The starting design is an 85-residue helical minibinder that lays its second and third helices against a ribonuclease domain-containing protein from Serratia. All structures and binding effects described here are computed predictions, and none has been measured.

Target sequence: MPPKEMKELHKTVDNIKLNRPAYARDGIEFENSYRISPNSQRLDTGSGPYREWTVKTPGVGNRGTRRIVVDKATGKAYYSHDHYDSFIEIDLSGWK

Starting binder sequence: GEKKIRKKIKKFAKVAKKLVKKSKLPKQQKEKLNFMIGLVNHKLKTGAKLKTVQDAAEDTLEVMIFYGLISNKTAKKLAKKYGIN

Predicted starting complex, target first:
């Protein structure tokens, strides 16, 4: 992952851990009961609630498509670079 | 009230669908946007919380900006006009 993108990912992880929204829509509910696109899948089995957080896209003047979703029941976190079409599980502790 | 805002968001869904139809976006991008617009309509039909409907509409606007279908300025105008925020 390019350094600027990794830096933005780390900033969002810190904001999640500190419960510190950087964008007005950070921390709002993510509805895992629906697919977002024909090609997306719902996140694995957690009971939720799920909360979404913005990962800034370097050089873009809007929120972009990059997100971390946190399952509040399990503490698991998921990164999406493509506005919820795909997710990669990430370890919030391993990023510090 | 909420009834009026829901009617406005329903009109937004129609406008957004027309913008997607007229666009030269790749097929995959059109499919995603049409699916997201469909979620807005579904949430309106099933009586979802207004905040939830507005969030789905705002998500749609954000993807429209990312795909280059509309500008940030146009998205702000649409959000204000259709009660999305």
């Amino acid at each position: 992952m390019p350094p600027k993108e990794m830096k933005e990912l780390h900033k969002t992880v810190d904001n999640i851990k500190l419960n510190r929204p950087a964008y007005a829509r950070d921390g709002i509910e993510f509805e895992n009961s629906y697919r977002i696109s024909p090609n997306s899948q719902r996140l694995d089995t957690g009971s939720g609630p799920y909360r979404e957080w913005t990962v800034k896209t370097p050089g873009v003047g809007n929120r972009g498509t990059r997100r971390i979703v946190v399952d509040k029941a399990t503490g698991k976190a998921y990164y999406s670079h493509d506005h919820y079409d795909s997710f990669i599980e990430i370890d919030l502790s391993g990023w510090k | 009230g909420e009834k009026k805002i829901r009617k406005k968001i329903k009109k937004f869904a129609k406008v957004a669908k027309k913008l997607v139809k007229k666009s030269k976006l790749p097929k995959q991008q059109k499919e995603k946007l049409n699916f997201m617009i469909g979620l807005v309509n579904h949430k309106l039909k099933t009586g979802a919380k207004l905040k939830t409907v507005q969030d789905a509409a705002e998500d749609t606007l954000e993807v429209m900006i990312f795909y280059g279908l509309i500008s940030n300025k146009t998205a702000k105008k649409l959000a204000k006009k259709y009660g999305i925020n």

On helix 2, binder Lys32 forms a salt bridge with target Asp85, and Phe35 rests on the target stretch from Arg35 to Pro38. Binder Leu39, His42 and Lys43 gather around target Tyr34. Helix 3 presents an acidic face: binder Asp55, Glu58, Asp59 and Glu62 all pair with target Arg25, and Glu62 also reaches target Arg63 and Arg67. Each variant is built from, and compared with, the parent sequence, meaning the best design so far.

## Variant 1: positions 35 and 43

Mutating phenylalanine 35 to valine and lysine 43 to methionine gives a variant that scores below the parent sequence. It cannot be placed reliably on the target, so any explanation rests on the old contacts. Valine offers less surface to the target's Arg35 to Pro38 stretch, and neutral methionine cannot keep lysine's salt bridge with target Glu31. Either loss could matter.

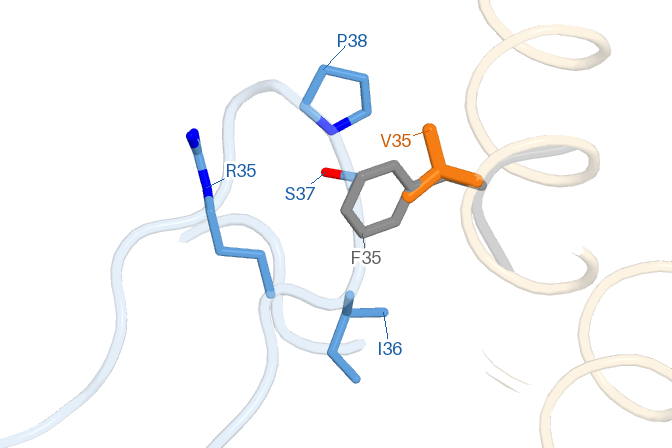
Phenylalanine 35 to valine beside target Arg35 to Pro38, with the old side chain in gray, the new one in orange and target residues in blue. Only one of the repeated predictions is pictured each time, with dashes for its possible hydrogen bonds; the text follows the consensus of the predictions, so the two can differ.

## Variant 2: positions 32 and 35

With lysine 32 changed to tyrosine and phenylalanine 35 to aspartate, the design scores far below the parent sequence. No dependable binding arrangement emerges. Tyrosine lacks the ammonium group that pairs with target Asp85 and hydrogen bonds to the backbone of target Asp82 and His83, while aspartate puts a small charged group where a broad ring lay. Helix 2 plausibly loses both polar and nonpolar support.

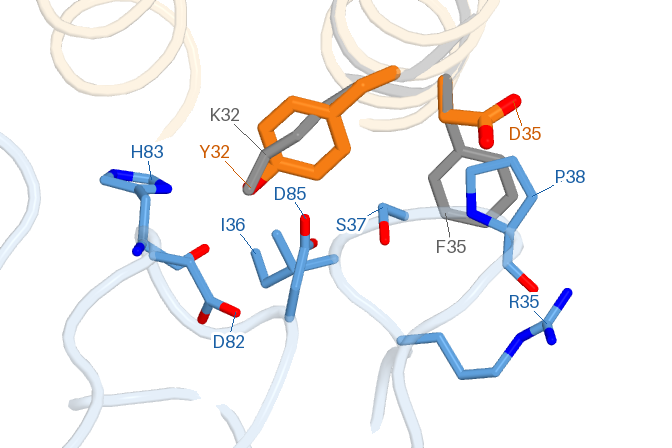
Lysine 32 to tyrosine and phenylalanine 35 to aspartate, overlaid on the parent's pose near target Arg35 to Pro38, Asp82, His83 and Asp85.

## Variant 3: positions 35 and 58

Phenylalanine 35 to aspartate, now paired with glutamate 58 to lysine, scores far below the parent sequence. The binder's placement is again uncertain. Besides removing the ring, this variant puts a positive charge where glutamate paired with target Arg25, probably turning attraction into repulsion.

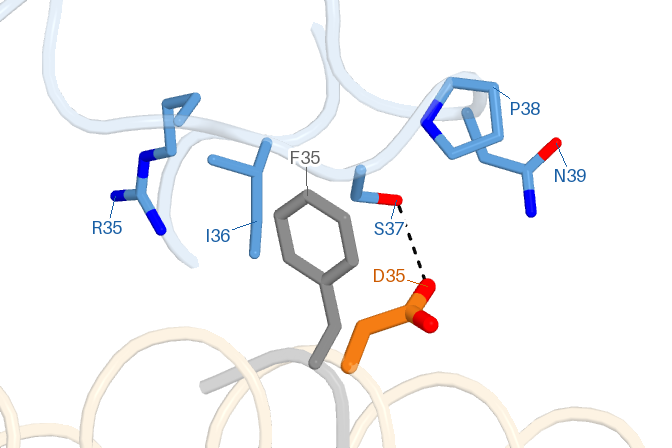
Phenylalanine 35 to aspartate beside target Arg35 to Asn39.

## Variant 4: positions 55 and 62

Aspartate 55 becomes histidine and glutamate 62 becomes aspartate, and the result scores below the parent sequence. His55 lies against target Arg25 and Ile28 but loses the salt bridge with Arg25. The shorter Asp62 gives up that arginine too, while keeping target Arg63 and Arg67 and adding a hydrogen bond to target Asn62. A new bridge from binder Asp59 to target Arg63 apparently does not make up the difference.

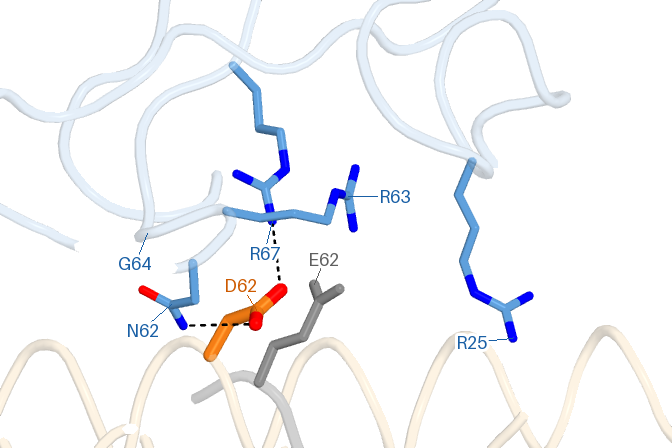
Glutamate 62 to aspartate among target Arg25, Asn62, Arg63 and Arg67.

## Variant 5: positions 18 and 52

The variant carrying lysine 18 to arginine and threonine 52 to arginine scores above the parent sequence, and both mutations are kept. Thr52, on helix 3, only grazes target Glu31, whereas the longer, positive arginine lies against it and forms a salt bridge with target Glu29. Position 18, on helix 1, makes no lasting contact with either side chain. Arg52 is therefore the likelier contributor, although it is not tested alone.

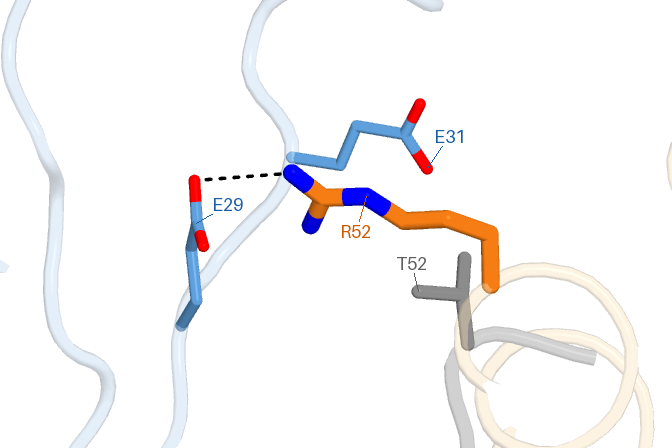
Threonine 52 to arginine near target Glu29 and Glu31.

## Variant 6: positions 38 and 43

Changing glycine 38 to alanine and lysine 43 to tyrosine leaves the design scoring far below the parent sequence. Its position on the target is unresolved. Tyrosine cannot replace lysine's charge pairing with target Glu31, and its ring may fit poorly beside target Tyr34. Gly38 has no consistent target partner, so the contacts say little about the added methyl group.

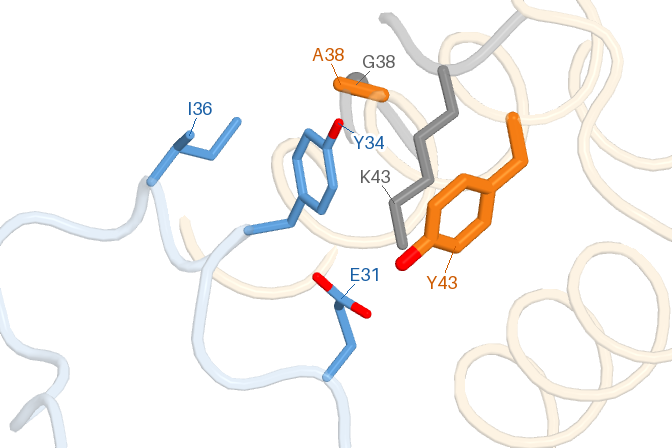
Lysine 43 to tyrosine and glycine 38 to alanine, with target Glu31, Tyr34 and Ile36.

## Variant 7: positions 55 and 62

Aspartate 55 to glutamine, together with glutamate 62 to aspartate, scores below the parent sequence. Gln55 touches target Ile28 and hydrogen bonds to the backbone of target Glu29, while Asp62 retains target Arg63 and Arg67. As in variant 4, both positions lose their salt bridges with target Arg25. That shared loss may explain the result, even though binder Glu58 picks up a bridge to the same arginine.

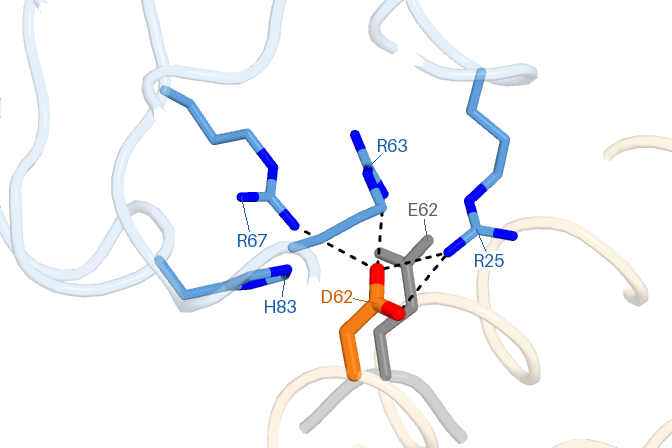
Glutamate 62 to aspartate with target Arg25, Arg63, Arg67 and His83.

## Variant 8: positions 59 and 62

When aspartate 59 is mutated to leucine and glutamate 62 to aspartate, the variant scores far below the parent sequence. No trustworthy model of the complex results. Leucine removes a like-charge encounter with target Glu52, but also a salt bridge with target Arg25. Since the other Asp62 variants suffer less, a hydrophobic residue at 59 in these charged surroundings is the main suspect.

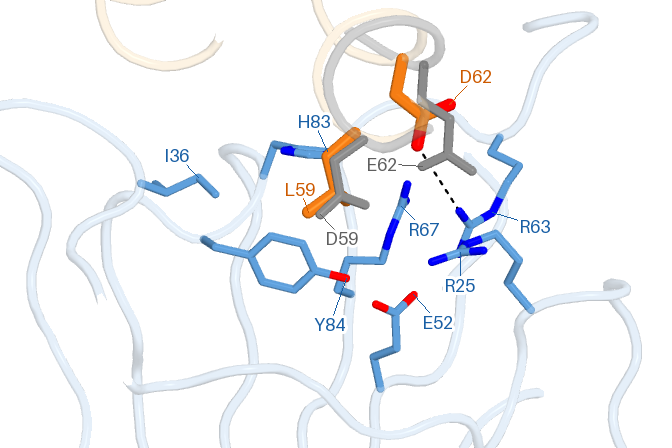
Glutamate 62 to aspartate and aspartate 59 to leucine near target Arg25, Glu52, Arg63, Arg67 and His83.

## Variant 9: positions 2 and 65

Here glutamate 2 goes to aspartate and isoleucine 65 to glutamine. The variant scores above the parent sequence and replaces it. Position 2 has no regular contact before or after, and Gln65 only brushes target Asn62, against which isoleucine had rested. Meanwhile binder Asn72, on helix 4, gains a hydrogen bond to the backbone of target Gly61. Glutamine may suit this polar loop better, but its direct contacts do not explain the gain.

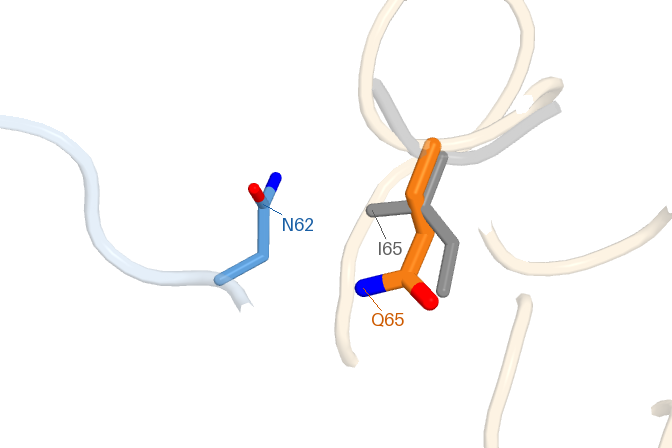
Isoleucine 65 to glutamine beside target Asn62.

## Variant 10: positions 35 and 52

Combining phenylalanine 35 to aspartate with arginine 52 to threonine yields a design scoring far below the parent sequence. Asp35 touches and hydrogen bonds to target Ser37 but leaves target Arg35, Ile36 and Pro38, and Thr52 loses the salt bridges with target Glu29 and Glu31. Aspartate at 35 has now fared badly with different partners, suggesting that a hydrogen bond is a poor substitute for the ring's broad coverage.

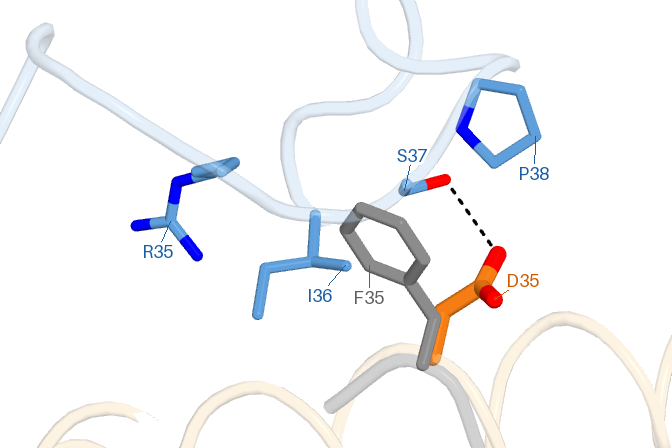
Phenylalanine 35 to aspartate against target Arg35, Ile36, Ser37 and Pro38.

## Variant 11: positions 28 and 62

Glutamine 28 to histidine plus glutamate 62 to alanine scores above the parent sequence, and both mutations carry forward. His28 makes only glancing contact with target Asn39. Ala62 surrenders the salt bridges with target Arg25, Arg63 and Arg67 and sits against target Gly64.

The binder also shifts. Its Met36 moves from target Ile36 to target His83, and its Lys43 parts from target Glu31. Binder Arg52 now lies near the like-charged target Arg25, and Asp59 pairs with target Arg63 and Arg67. A reasonable inference is that a small side chain lets helix 3 settle against the target loop while another acid serves the arginines.

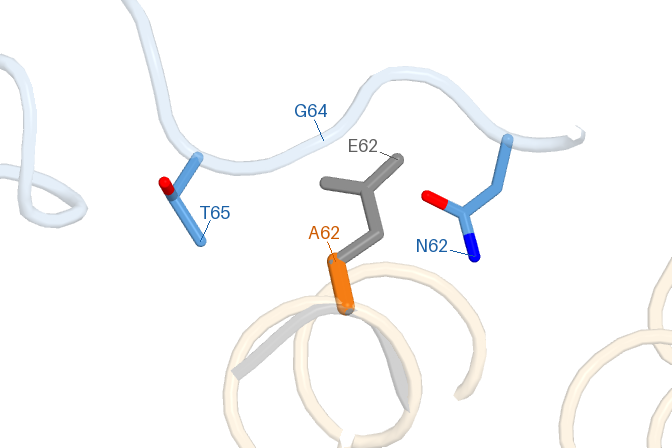
Glutamate 62 to alanine near target Asn62, Gly64 and Thr65, with the old binder overlaid on the new pose.

## Variant 12: positions 52 and 75

Mutating arginine 52 to tyrosine and alanine 75 to tyrosine produces a variant that scores far below the parent sequence. Tyr52 removes the positive charge near target Arg25 but hardly reaches target Ile28. Tyr75 leans on target Asn62, while binder Glu58 loses that residue and Asn72 loses its hydrogen bond to the backbone of target Gly59. Binder Phe66 also leaves target His81. The bulk at 75 may be disturbing its neighbours' fit.

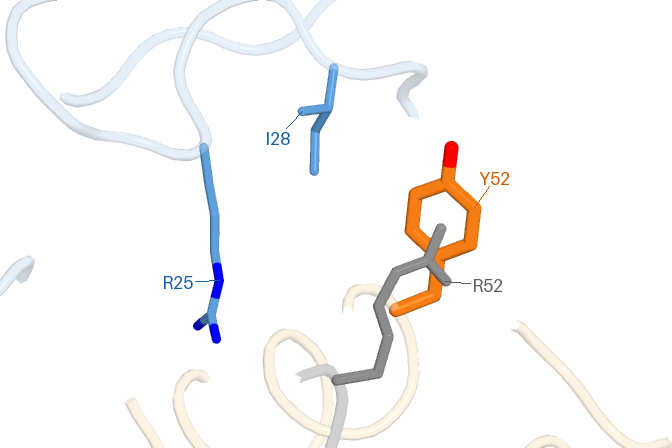
Arginine 52 to tyrosine with target Arg25 and Ile28.

## Variant 13: positions 32 and 66

With lysine 32 to arginine and phenylalanine 66 to serine, the design scores below the parent sequence. Arg32 keeps the salt bridge with target Asp85 and adds hydrogen bonds to target Ser40 and the backbone of target Asp82. Ser66, however, merely skims target Thr65, where phenylalanine covered target Thr65, His81 and Asp82. The lost aromatic surface probably outweighs the new polar contacts.

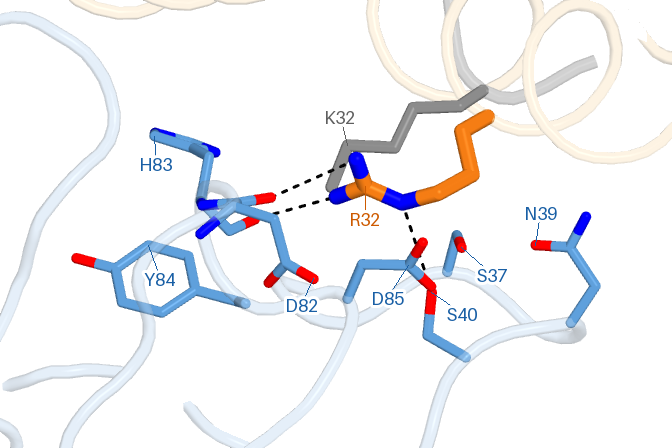
Lysine 32 to arginine among target Ser40, Asp82, His83 and Asp85.

## Variant 14: positions 58 and 62

Glutamate 58 changes to glutamine and alanine 62 returns to glutamate; this variant scores below the parent sequence. Glu62 recovers its bridges with target Arg25, Arg63 and Arg67, and Gln58 lies against target Arg25 instead of target Asn62. The binder moves again, taking Met36 off target His83. Because His28 is still present, the result supports a role for Ala62 in the earlier gain, though the mutation at 58 prevents a clean test.

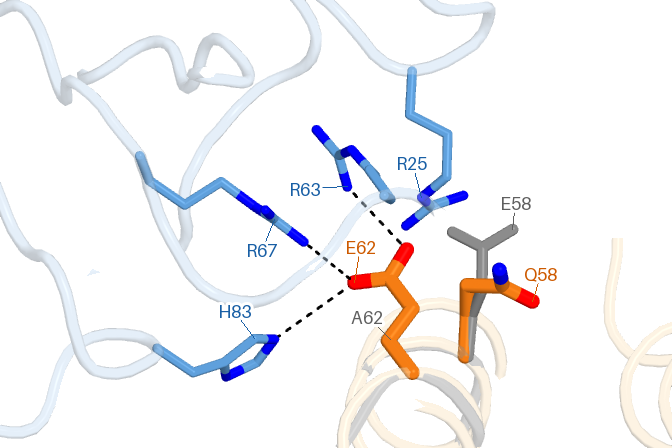
Alanine 62 to glutamate and glutamate 58 to glutamine near target Arg25, Arg63, Arg67 and His83, with the old binder superimposed on the new pose.

## Variant 15: positions 58 and 59

The pairing of glutamate 58 to threonine with aspartate 59 to glutamine scores far below the parent sequence. Thr58 still meets target Asn62. Gln59 keeps a hydrogen bond to target His83 but, being neutral, forms no salt bridge with target Arg63 or Arg67. With alanine at 62, those arginines appear to depend on Asp59 for their counter-charge.

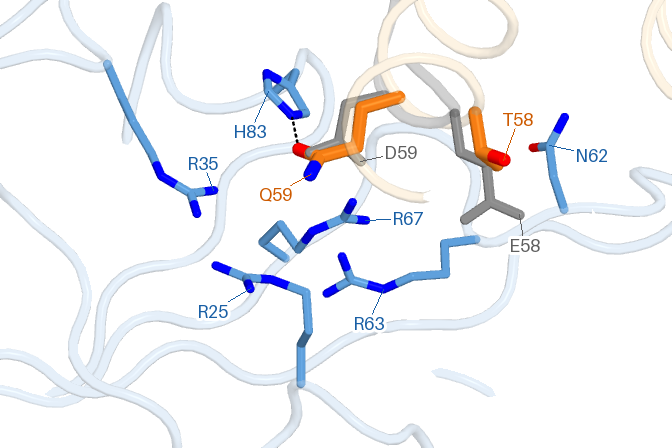
Aspartate 59 to glutamine and glutamate 58 to threonine, with target Asn62, Arg63, Arg67 and His83.

## Variant 16: positions 35 and 59

After phenylalanine 35 is changed to aspartate and aspartate 59 to valine, the design scores far below the parent sequence. It finds no well-defined seat on the target. The ring covering target Ile36, Ser37 and Pro38 is gone, and valine can neither pair with target Arg63 and Arg67 nor hydrogen bond through its side chain to target His83. Each main helix probably loses an anchor.

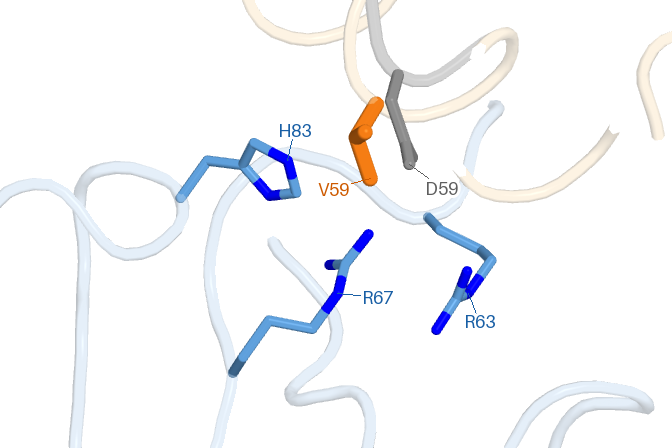
Aspartate 59 to valine beside target Arg63, Arg67 and His83.

## Variant 17: positions 62 and 66

Alanine 62 to leucine, made alongside phenylalanine 66 to isoleucine, scores far below the parent sequence. Leu62 meets target Asn62 in place of target Gly64, while Ile66 contacts target Gly64 and Thr65 but loses target His81 and Asp82. The binder slides, and its Met36 leaves target His83. Shape seems to matter among these nonpolar residues: leucine may be too large, and isoleucine lacks the ring's reach.

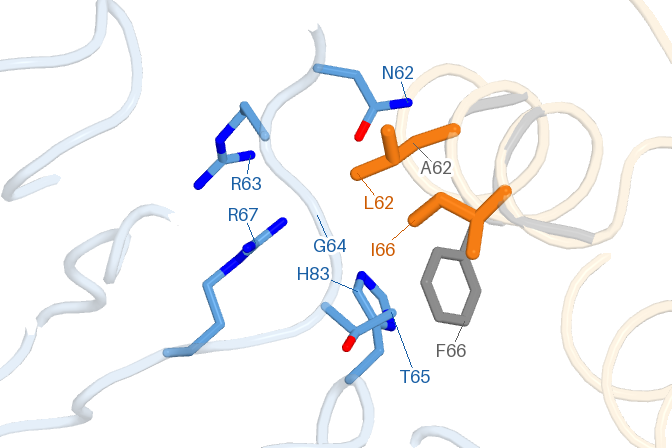
Phenylalanine 66 to isoleucine and alanine 62 to leucine near target Asn62 to Thr65, Arg67 and His83, with the old binder overlaid on the new pose.

## Variant 18: positions 65 and 75

A variant with glutamine 65 to phenylalanine and alanine 75 to glycine scores far below the parent sequence. In the parent, Gln65 now rests on target Val60 and hydrogen bonds to target Asn62; phenylalanine keeps only the Val60 contact. Gly75 loses a faint touch on target Asn62, and binder Asn72 loses its bond to the backbone of target Gly61. Lost hydrogen bonds may be responsible, and glycine could also loosen helix 4.

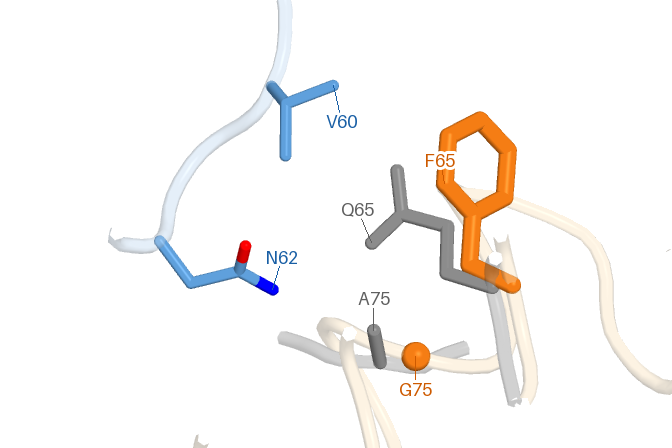
Glutamine 65 to phenylalanine and alanine 75 to glycine beside target Val60 and Asn62.

## The resulting design

The best design is variant 11, which scores far above the start and has a confidently predicted interface. It carries glutamate 2 to aspartate, lysine 18 to arginine, glutamine 28 to histidine, threonine 52 to arginine, glutamate 62 to alanine and isoleucine 65 to glutamine.

Final binder sequence: GDKKIRKKIKKFAKVAKRLVKKSKLPKHQKEKLNFMIGLVNHKLKTGAKLKRVQDAAEDTLAVMQFYGLISNKTAKKLAKKYGIN

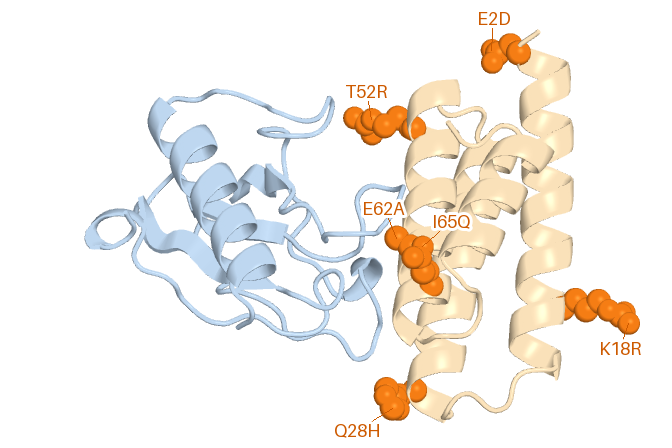
The whole final complex, with the target in pale blue, the binder in pale orange and side chains that differ from the start as orange spheres.

## What this target wants

Because the mutations come in pairs, preferences at single positions are inferences. The predictions favor aromatic rings at binder positions 35 and 66, the first over target Ile36 to Pro38 and the second over target Thr65, His81 and Asp82. They also favor well-placed charges: a positive residue at 32 for target Asp85, an acid at 55 for target Arg25, and especially aspartate at 59 for target Arg63 and Arg67. Binder Met36 and Val63 add nonpolar contact around target His83.

Along the target loop from Gly59 to Gly64, the predictions favor a small residue at binder position 62 and hydrogen-bonding side chains such as Gln65 and Asn72. Arginine at 52 accompanies an early gain, but its salt bridges do not survive the binder's shift, so its final role is unclear.

The changes to avoid, on these predictions, are aspartate at 35, a neutral or hydrophobic residue at 59, loss of the ring at 66, and bulky side chains at 62, 65 or 75. Extra salt bridges do not guarantee better predicted binding: here the favored design has alanine where glutamate could bridge to the target's arginines.